# Fitting a minibinder to an ATP-binding cassette domain

The surface that the binder covers is a patch of helices and loops where exposed hydrophobic side chains lie among charged ones. It belongs to the target, a bacterial ATP-binding cassette domain-containing protein. All structures and binding outcomes here are computed, and none is measured in the laboratory.

Target sequence: MSFLELKSLTKNFGGLCAVDGFSLDIAKGSVNALVGPNGCGKSTLFNLITGTIRPDSGEVLFAGVNITGRPPHEIARLGIGRKFQVPAIFDELTVRENLIVASRKQNDRTAQADILAQIHLEDQADTLAGELAHGQKQWLEIGLLLAQAPALILLDEPTAGMTAPETRATAELIHRINRDRGLTVLVIEHDMGFIEHLACPVHVMSKGKILKSGNFSEIRNDADVKALYFGTAEETVDA

Starting binder, 72 residues: GVNYEKLREDSKRERAVLDRVVDMILKGASDEEIDKEIRKEFKDDEESYKRVKRIVKFLKKNGLKVYYFLLQ

In silico complex, binder last:
């Protein structure tokens, strides 16, 4: 059953076709990765989903509801969370205080402890958020999204600037929240180690379109994908 | 590490007081009235008192719009 449906989305910017008849279906409770070269349309696609921009044509359906072109605040209320719609973190507050502010549930505060464990920050609960390492700040940003009890989260390069251990821990975090909460996750990334460890369907975007979809092994070994990212031996000029 | 049961109980009480204090701020309560309300709940719990006061100070500095936007 499709939970998020992107139907023939097209978006042009002054003659540049950033998203070109793009279609993708995301199942409820799944984890999916969207990859591709810089400028291939990945961020534009997230902006179309969240209502930050309007498509020139095509539709976005979420949980069976057509959300195409709705304002960002309406889309967020339907349960789509993204970093750009939630402030990054509140540097002047501790980790615990950030989660308190972000979570305004009248009847259930026990989720705070579960969130801390899920985002790898249980030992940092009383640390000022501004004093966290970069990777820990990224985890807290995810925690703030979780505090809103979303149905779908969109993560734009959640491992940017991380060490290899932190990248691995982030993949584990995503799997944990997916399993424990039934949370649907769509991730934009470039880090192949992270994508490999995430072990989910991978969708390669090129020139505003899906080039290939498959598991990590299939994508890594695909000749067209290799040509897109690394060049083939026939096209590679090693100097 | 973390005492999860204490964390859950503290967070629950702290959030309840925060919600009341934000409502008091909107109704024009003085800083003294706000501090008294926070202290009343946490008279023997200095750490919870400090946390709620820090959040309130942050929200007043940065505007309650941020609080309502995040918590809608």
């Amino acid at each position: 059953m499709s939970f998020l449906e992107l139907k023939s989305l097209t978006k042009n910017f002054g003659g540049l076709c950033a998203v070109d008849g793009f279609s993708l279906d995301i199942a409820k409770g799944s984890v999916n990765a969207l990859v591709g070269p810089n400028g291939c349309g990945k961020s534009t696609l997230f902006n179309l989903i969240t209502g930050t921009i309007r498509p020139d044509s095509g539709e976005v359906l979420f949980a069976g509801v057509n959300i195409t072109g709705r304002p960002p605040h309406e889309i967020a209320r339907l349960g789509i969370g993204r970093k750009f719609q939630v402030p990054a973190i509140f540097d002047e507050l501790t980790v615990r205080e950030n989660l308190i502010v972000a979570s305004r549930k009248q009847n259930d505060r026990t989720a705070q402890a579960d969130i801390l464990a899920q985002i790898h920050l249980e030992d940092q609960a009383d640390t000022l958020a501004g004093e966290l390492a970069h990777g820990q700040k990224q985890w807290l940003e995810i925690g703030l999204l979780l505090a809103q009890a979303p149905a779908l989260i969109l993560l734009d390069e959640p491992t940017a600037g991380m060490t290899a251990p932190e990248t691995r821990a982030t993949a584990e975090l995503i799997h944990r929240i997916n399993r424990d909460r039934g949370l649907t996750v769509l991730v934009i990334e470039h880090d192949m180690g992270f994508i490999e460890h995430l072990a989910c369907p991978v969708h390669v975007m090129s020139k505003g379109k899906i080039l290939k979809s498959g598991n990590f092994s299939e994508i890594r070994n695909d000749a067209d994908v290799k040509a897109l990212y690394f060049g083939t031996a026939e096209e590679t000029v090693d100097a | 590490g973390v005492n999860y049961e204490k964390l859950r109980e503290d967070s629950k009480r702290e959030r309840a007081v925060l919600d009341r204090v934000v409502d008091m701020i909107l109704k024009g309560a003085s800083d003294e009235e706000i501090d008294k309300e926070i202290r009343k709940e946490f008279k023997d719990d200095e750490e919870s008192y400090k946390r709620v006061k820090r959040i309130v100070k942050f929200l007043k500095k940065n505007g309650l719009k941020v609080y309502y936007f995040l918590l809608q």

Each mutant is built from the working design, the best so far, and compared with it. Edited residues always belong to the binder.

## The first helix and the flanks

Mutant 1 is Arg8His + Leu18Gln. Arg8 forms a salt bridge with the target's Asp114, and Leu18 grazes its Ile100. What follows from replacing both?

Prediction: The mutant ranks lower and is set aside. His8 only brushes target Ala111, and Gln18 lies lightly against Ile100 and Val101. Losing the salt bridge is a plausible cost, though a polar amide beside hydrophobic residues may also contribute.

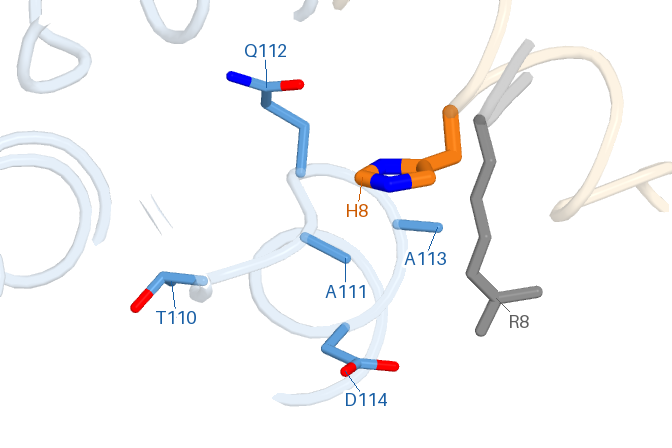
Arg8His near target Ala111 and Asp114, with the old side chain gray, the new one orange and target residues blue. Throughout, dashed lines are the polar contacts of just the one model drawn; a bond that most other predictions lack is treated as absent in the text.

Mutant 2 is Leu7Val + Leu70Asp. Leu7 rests on target Arg96 and Ala113, and Leu70 on Val101. How does the binder fare without these leucines?

Prediction: Its rank is about the same, so the working design stays. Val7 keeps only Ala113, while Asp70 meets target Arg104 and Lys105 and hydrogen-bonds to the Lys105 backbone. These new contacts may offset the lost packing.

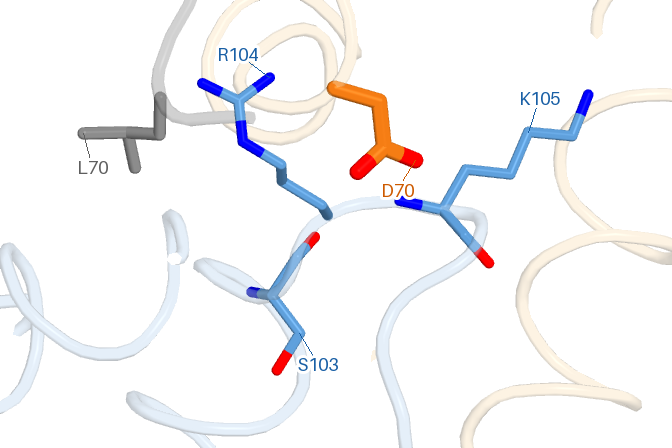
Leu70Asp by target Arg104 and Lys105, with the old binder laid onto the new pose.

Mutant 3 is Val2Leu + Glu14Asp. Val2 touches target Glu122, and Glu14 lies against Ile100. What do two chemically conservative edits do?

Prediction: Predicted affinity falls sharply, and the model cannot place the binder with confidence. The shorter aspartate may fail to reach Ile100, but the two edits cannot be separated here.

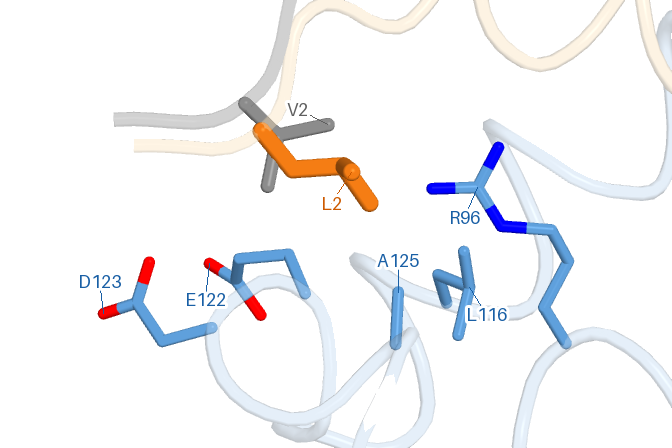
Val2Leu near target Leu116 and Glu122, overlaid on the earlier design's pose.

## The third helix

Mutant 4 is Phe58Trp + Phe69Ile. Phe58 covers target Phe90, Glu92 and Leu93, while Phe69 has no consistent partner. Does the rank move?

Prediction: It hardly changes, and neither edit is kept. Trp58 covers the same residues, and Ile69 also lacks a steady contact. The site seems to accommodate a larger ring without rewarding it.

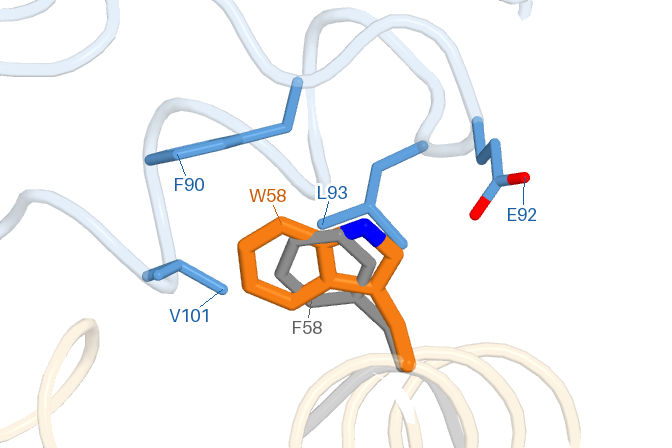
Phe58Trp against target Phe90, Glu92 and Leu93.

Mutant 5 is Ile55Gln. Ile55 sits on target Glu97, Ile100 and Val101. How does an amide do here?

Prediction: The mutant ranks far lower, with no reliable bound structure. Glutamine probably makes a poor cover for Ile100 and Val101, since burying its amide costs hydrogen bonds to water.

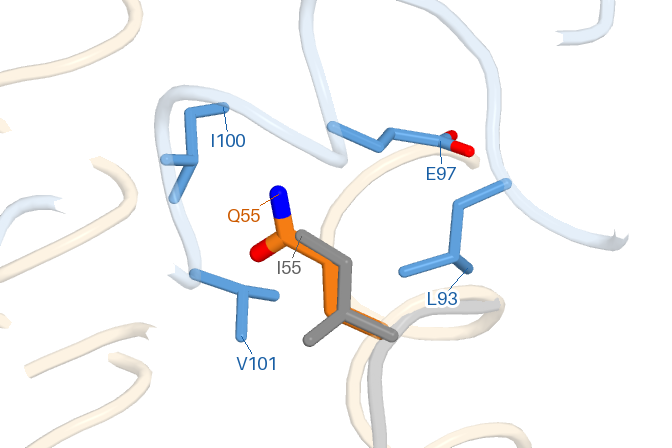
Ile55Gln by target Glu97, Ile100 and Val101, overlaid on the earlier design's pose.

## Around the target's Arg96, Ile100 and Leu116

Mutant 6 is Leu7Tyr + Ser11Thr. Leu7 contacts target Arg96 and Ala113, and Ser11 contacts Gln112. What is the effect of enlarging both?

Prediction: Predicted affinity rises, and this becomes the working design. Tyr7 keeps the old partners and adds target Gln112 and Leu116, while Thr11 stays on Gln112. The ring's broader reach is a likely reason, although threonine may share the credit.

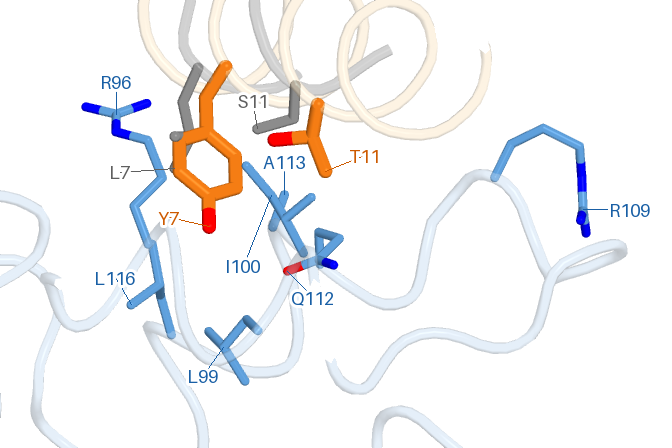
Leu7Tyr + Ser11Thr among target Arg96, Gln112, Ala113 and Leu116.

Mutant 7 is Tyr7Gln + Asp19Glu. Tyr7 spans target Arg96, Gln112, Ala113 and Leu116, and Asp19 touches Lys105. Where does this pair rank?

Prediction: It ranks far below the working design, and its placement is uncertain. Glutamine lacks the ring's broad packing face, which could explain the fall, but the longer acid at 19 may matter too.

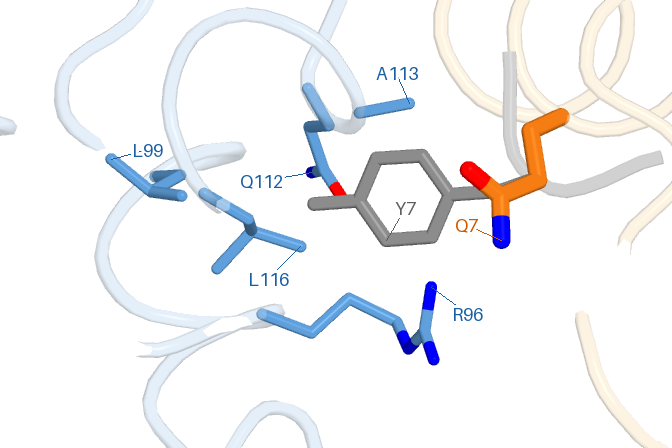
Tyr7Gln near target Arg96, Ala113 and Leu116.

Mutant 8 is Arg15Tyr + Phe58Leu. Arg15 leans on target Ile100 and hydrogen-bonds to the backbone of Ile100, Val101 and Ser103. Phe58 covers Phe90, Glu92 and Leu93. What happens when one site gains a ring and the other loses one?

Prediction: Predicted affinity drops steeply, and no trustworthy pose emerges. A rigid tyrosine may fit poorly where flexible arginine lay, leucine may cover too little at 58, or both.

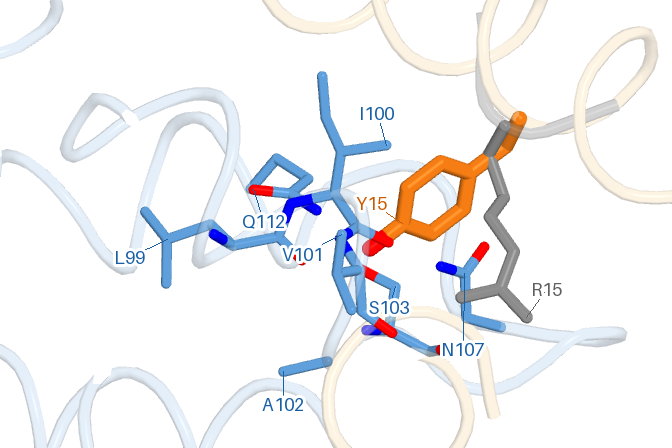
Arg15Tyr near target Ile100, Val101 and Ser103, overlaid on the earlier design's pose.

Mutant 9 is Ile55Arg. Ile55 touches the target's acidic Glu97 as well as Ile100 and Val101. How does a positive charge fare?

Prediction: The rank is far lower, and the binder has no dependable placement. Arginine could in principle pair with Glu97, but this result and glutamine's suggest that hydrophobic packing matters more.

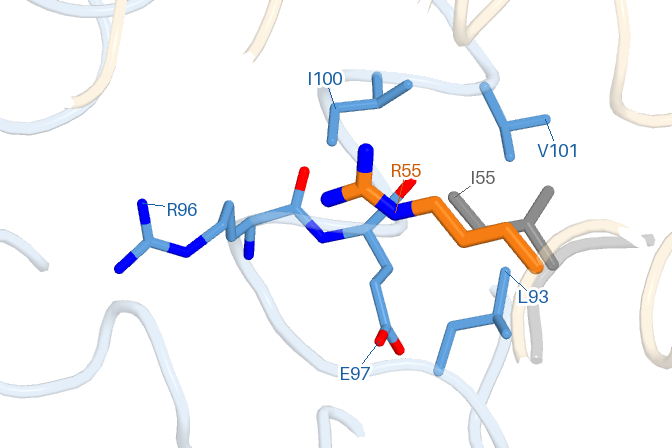
Ile55Arg by target Glu97, Ile100 and Val101, overlaid on the earlier design's pose.

Mutant 10 is Val2Ile. In the working design, Val2 sits in a loop with no consistent target contact. What does one more carbon do?

Prediction: The mutant ranks higher and is carried forward. Ile2 skims target Arg96, Leu116, Glu122 and Ala125. Elsewhere, binder Tyr67 gains target Phe90, and binder Thr11 loses Gln112. The edit itself earns the gain, but such light contacts do not clearly explain it.

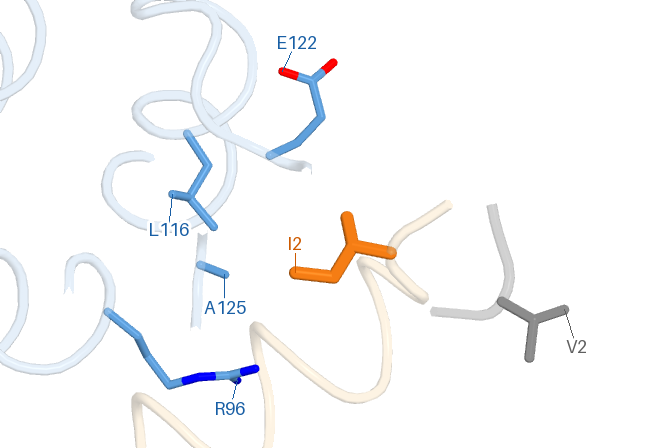
Val2Ile near target Arg96, Leu116, Glu122 and Ala125, with the old binder laid onto the new pose.

## The faces of the first and third helices

Mutant 11 is Arg15Leu + Arg54Lys. Arg15 hydrogen-bonds to the backbone of target Ser103. Arg54 lies on Leu93 and Glu97 and forms a salt bridge with the latter. What comes of exchanging both arginines?

Prediction: Predicted affinity falls a long way, leaving the pose unresolved. Lysine keeps the charge but may not reproduce arginine's geometry at Glu97, and branched leucine may fit poorly at 15. Either could be responsible.

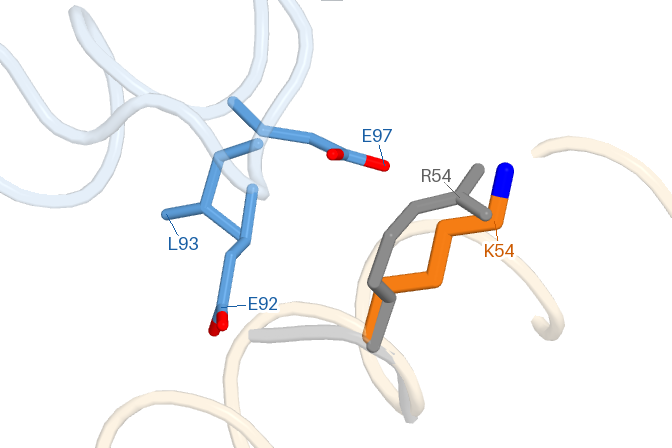
Arg54Lys near target Glu92, Leu93 and Glu97, overlaid on the earlier design's pose.

Mutant 12 is Tyr7Leu + Phe58Leu. Tyr7 rests on target Arg96, Ala113 and Leu116, and Phe58 on Phe90, Glu92 and Leu93. How do leucines compare with the rings?

Prediction: The mutant ranks much lower. Leu7 loses Leu116, while Leu58 keeps the same partners. Binder Tyr67 leaves target Phe90, and binder Thr11 and Leu70 pick up Gln112 and Pro87, respectively. Smaller side chains probably bury less surface even where the partners are unchanged, though neither edit is isolated.

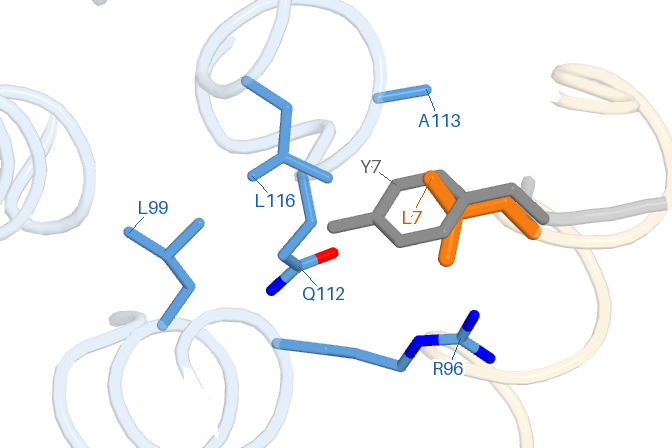
Tyr7Leu near target Arg96, Ala113 and Leu116.

Mutant 13 is Glu14Phe. Glu14 lies against the target's hydrophobic Ile100. What does an aromatic side chain do there?

Prediction: The rank falls heavily, and the model finds no convincing pose. The ring may be too bulky, or glutamate's charge may matter in a way its contact with Ile100 does not reveal.

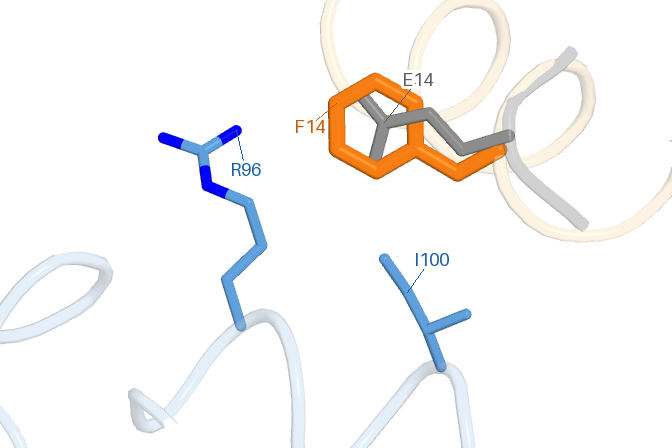
Glu14Phe near target Arg96 and Ile100, overlaid on the earlier design's pose.

Mutant 14 is Arg15Met + Ala16Val. Arg15 hydrogen-bonds to the target's Ser103 backbone, and Ala16 has no steady partner. Which way does predicted affinity go?

Prediction: It rises, making this the working design. Met15 nestles against target Ile100, Ser103, Arg109 and Gln112, and Val16 grazes Arg109. The pose shifts, and binder Tyr4 gains packing on Leu116 and hydrogen bonds to the Ala113 and Ala117 backbones. Binder Tyr7, Arg54 and Tyr67 lose their packing on Ala113, Glu97 and Phe90, respectively.

Methionine is flexible and unbranched, so it may fit where tyrosine and leucine might not, and it removes a positive charge near Arg109. However, every edit at 15 comes paired with another, so this remains an inference.

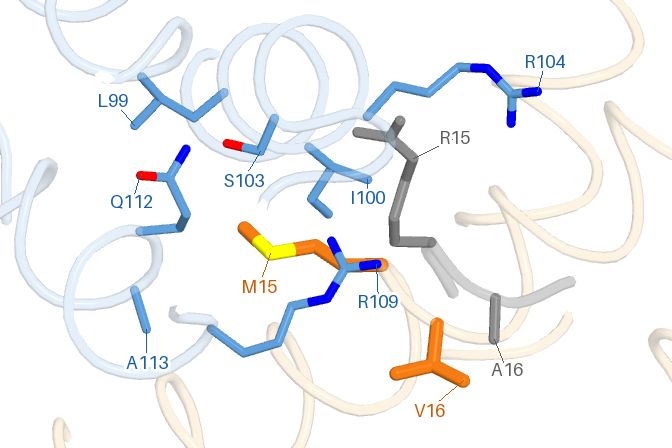
Arg15Met + Ala16Val among target Ile100, Ser103, Arg109 and Gln112.

## The fourth helix and the target's Ile100

Mutant 15 is Phe69Tyr. Phe69 now rests on target Val86 and Pro87. What does an added hydroxyl change?

Prediction: The rank is essentially level, and the edit is not kept. Tyr69 has no steady contact, and binder Lys61 loses its salt bridge with target Glu92. These contacts appear to contribute little.

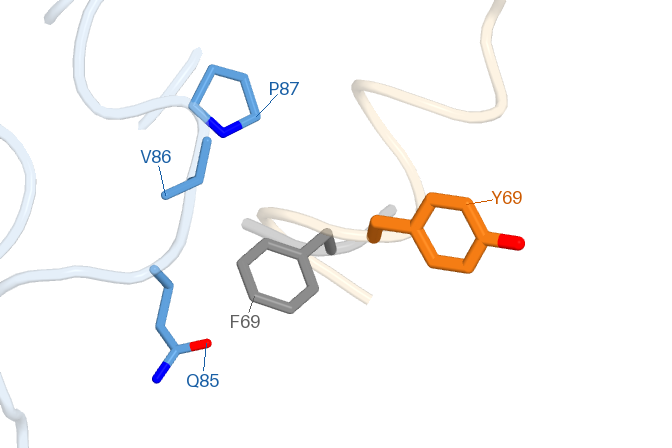
Phe69Tyr near target Val86 and Pro87.

Mutant 16 is Phe69Gly + Leu71Asp. Phe69 touches target Val86 and Pro87, whereas Leu71 has no regular partner. How does the binder respond?

Prediction: It ranks lower. Neither new residue holds a target contact. Binder Asp19 loses its salt bridge and backbone hydrogen bond with target Arg104, and binder Arg51 loses its salt bridge with Asp126. Since Tyr69 gives up the same packing at no evident cost, the cause may be indirect, such as a loosened fourth helix.

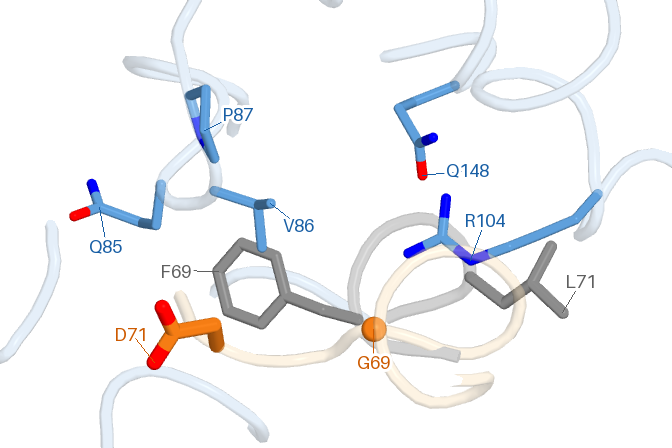
Phe69Gly + Leu71Asp near target Val86, Pro87 and Arg104.

Mutant 17 is Glu14Ile. Glu14 still lies on target Ile100. How does an aliphatic side chain fare?

Prediction: Predicted affinity is far lower, with the binder's position in doubt. Aspartate (in a pair), phenylalanine and isoleucine all accompany large falls, suggesting that glutamate's length and charge matter together. The contacts alone do not explain this.

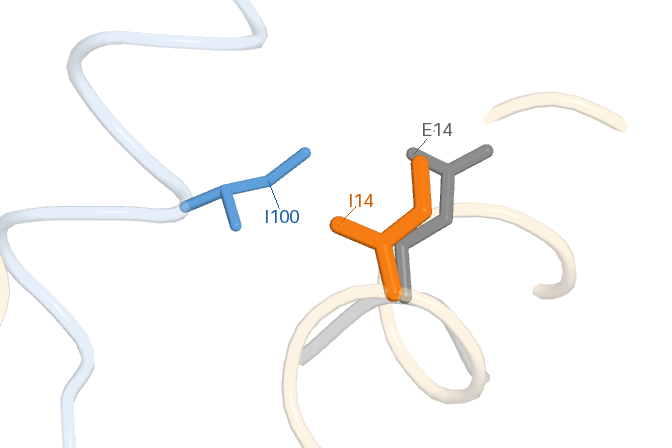
Glu14Ile beside target Ile100, overlaid on the earlier design's pose.

## What this target wants

The best design is mutant 14, which carries Val2Ile + Leu7Tyr + Ser11Thr + Arg15Met + Ala16Val. It ranks far higher than the start, and its interface is predicted with confidence.

Final sequence: GINYEKYREDTKREMVVLDRVVDMILKGASDEEIDKEIRKEFKDDEESYKRVKRIVKFLKKNGLKVYYFLLQ

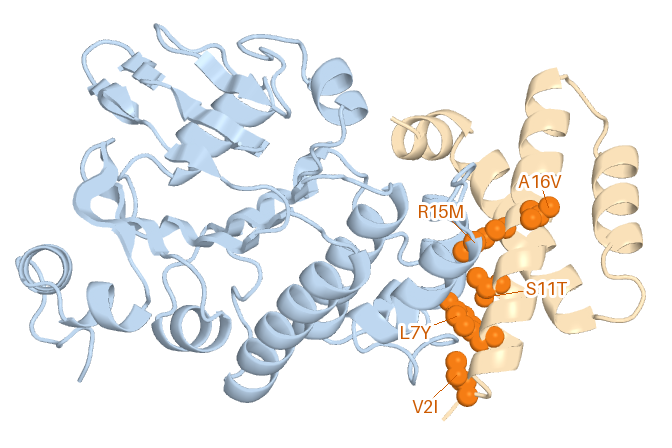
The whole final complex, with the target pale blue, the binder pale orange and side chains that differ from the start as orange spheres.

The predictions favor a hydrophobic center, with binder Ile55 on target Ile100 and Val101, and Met15 and Leu18 alongside. They favor aromatic rings on either side: Tyr7 on target Arg96 and Leu116, and phenylalanine or tryptophan at 58 on Phe90 and Leu93. They also prefer glutamate at 14 and isoleucine over valine at 2, for less obvious reasons.

Around this center, the modelled complex pairs binder Arg8 with target Asp114, Arg54 with Glu97, and Asp19 and Asp23 with the basic patch around Arg104. Binder Tyr4 adds hydrogen bonds to the target's backbone, while position 69 tolerates other large side chains.

The clearest things to avoid, by these predictions, are a polar or charged residue at 55 and a hydrophobic one at 14. Paired edits also caution against removing the rings at 7 and 58, replacing Arg8 or Arg54, and stripping hydrophobic residues from the end of the fourth helix.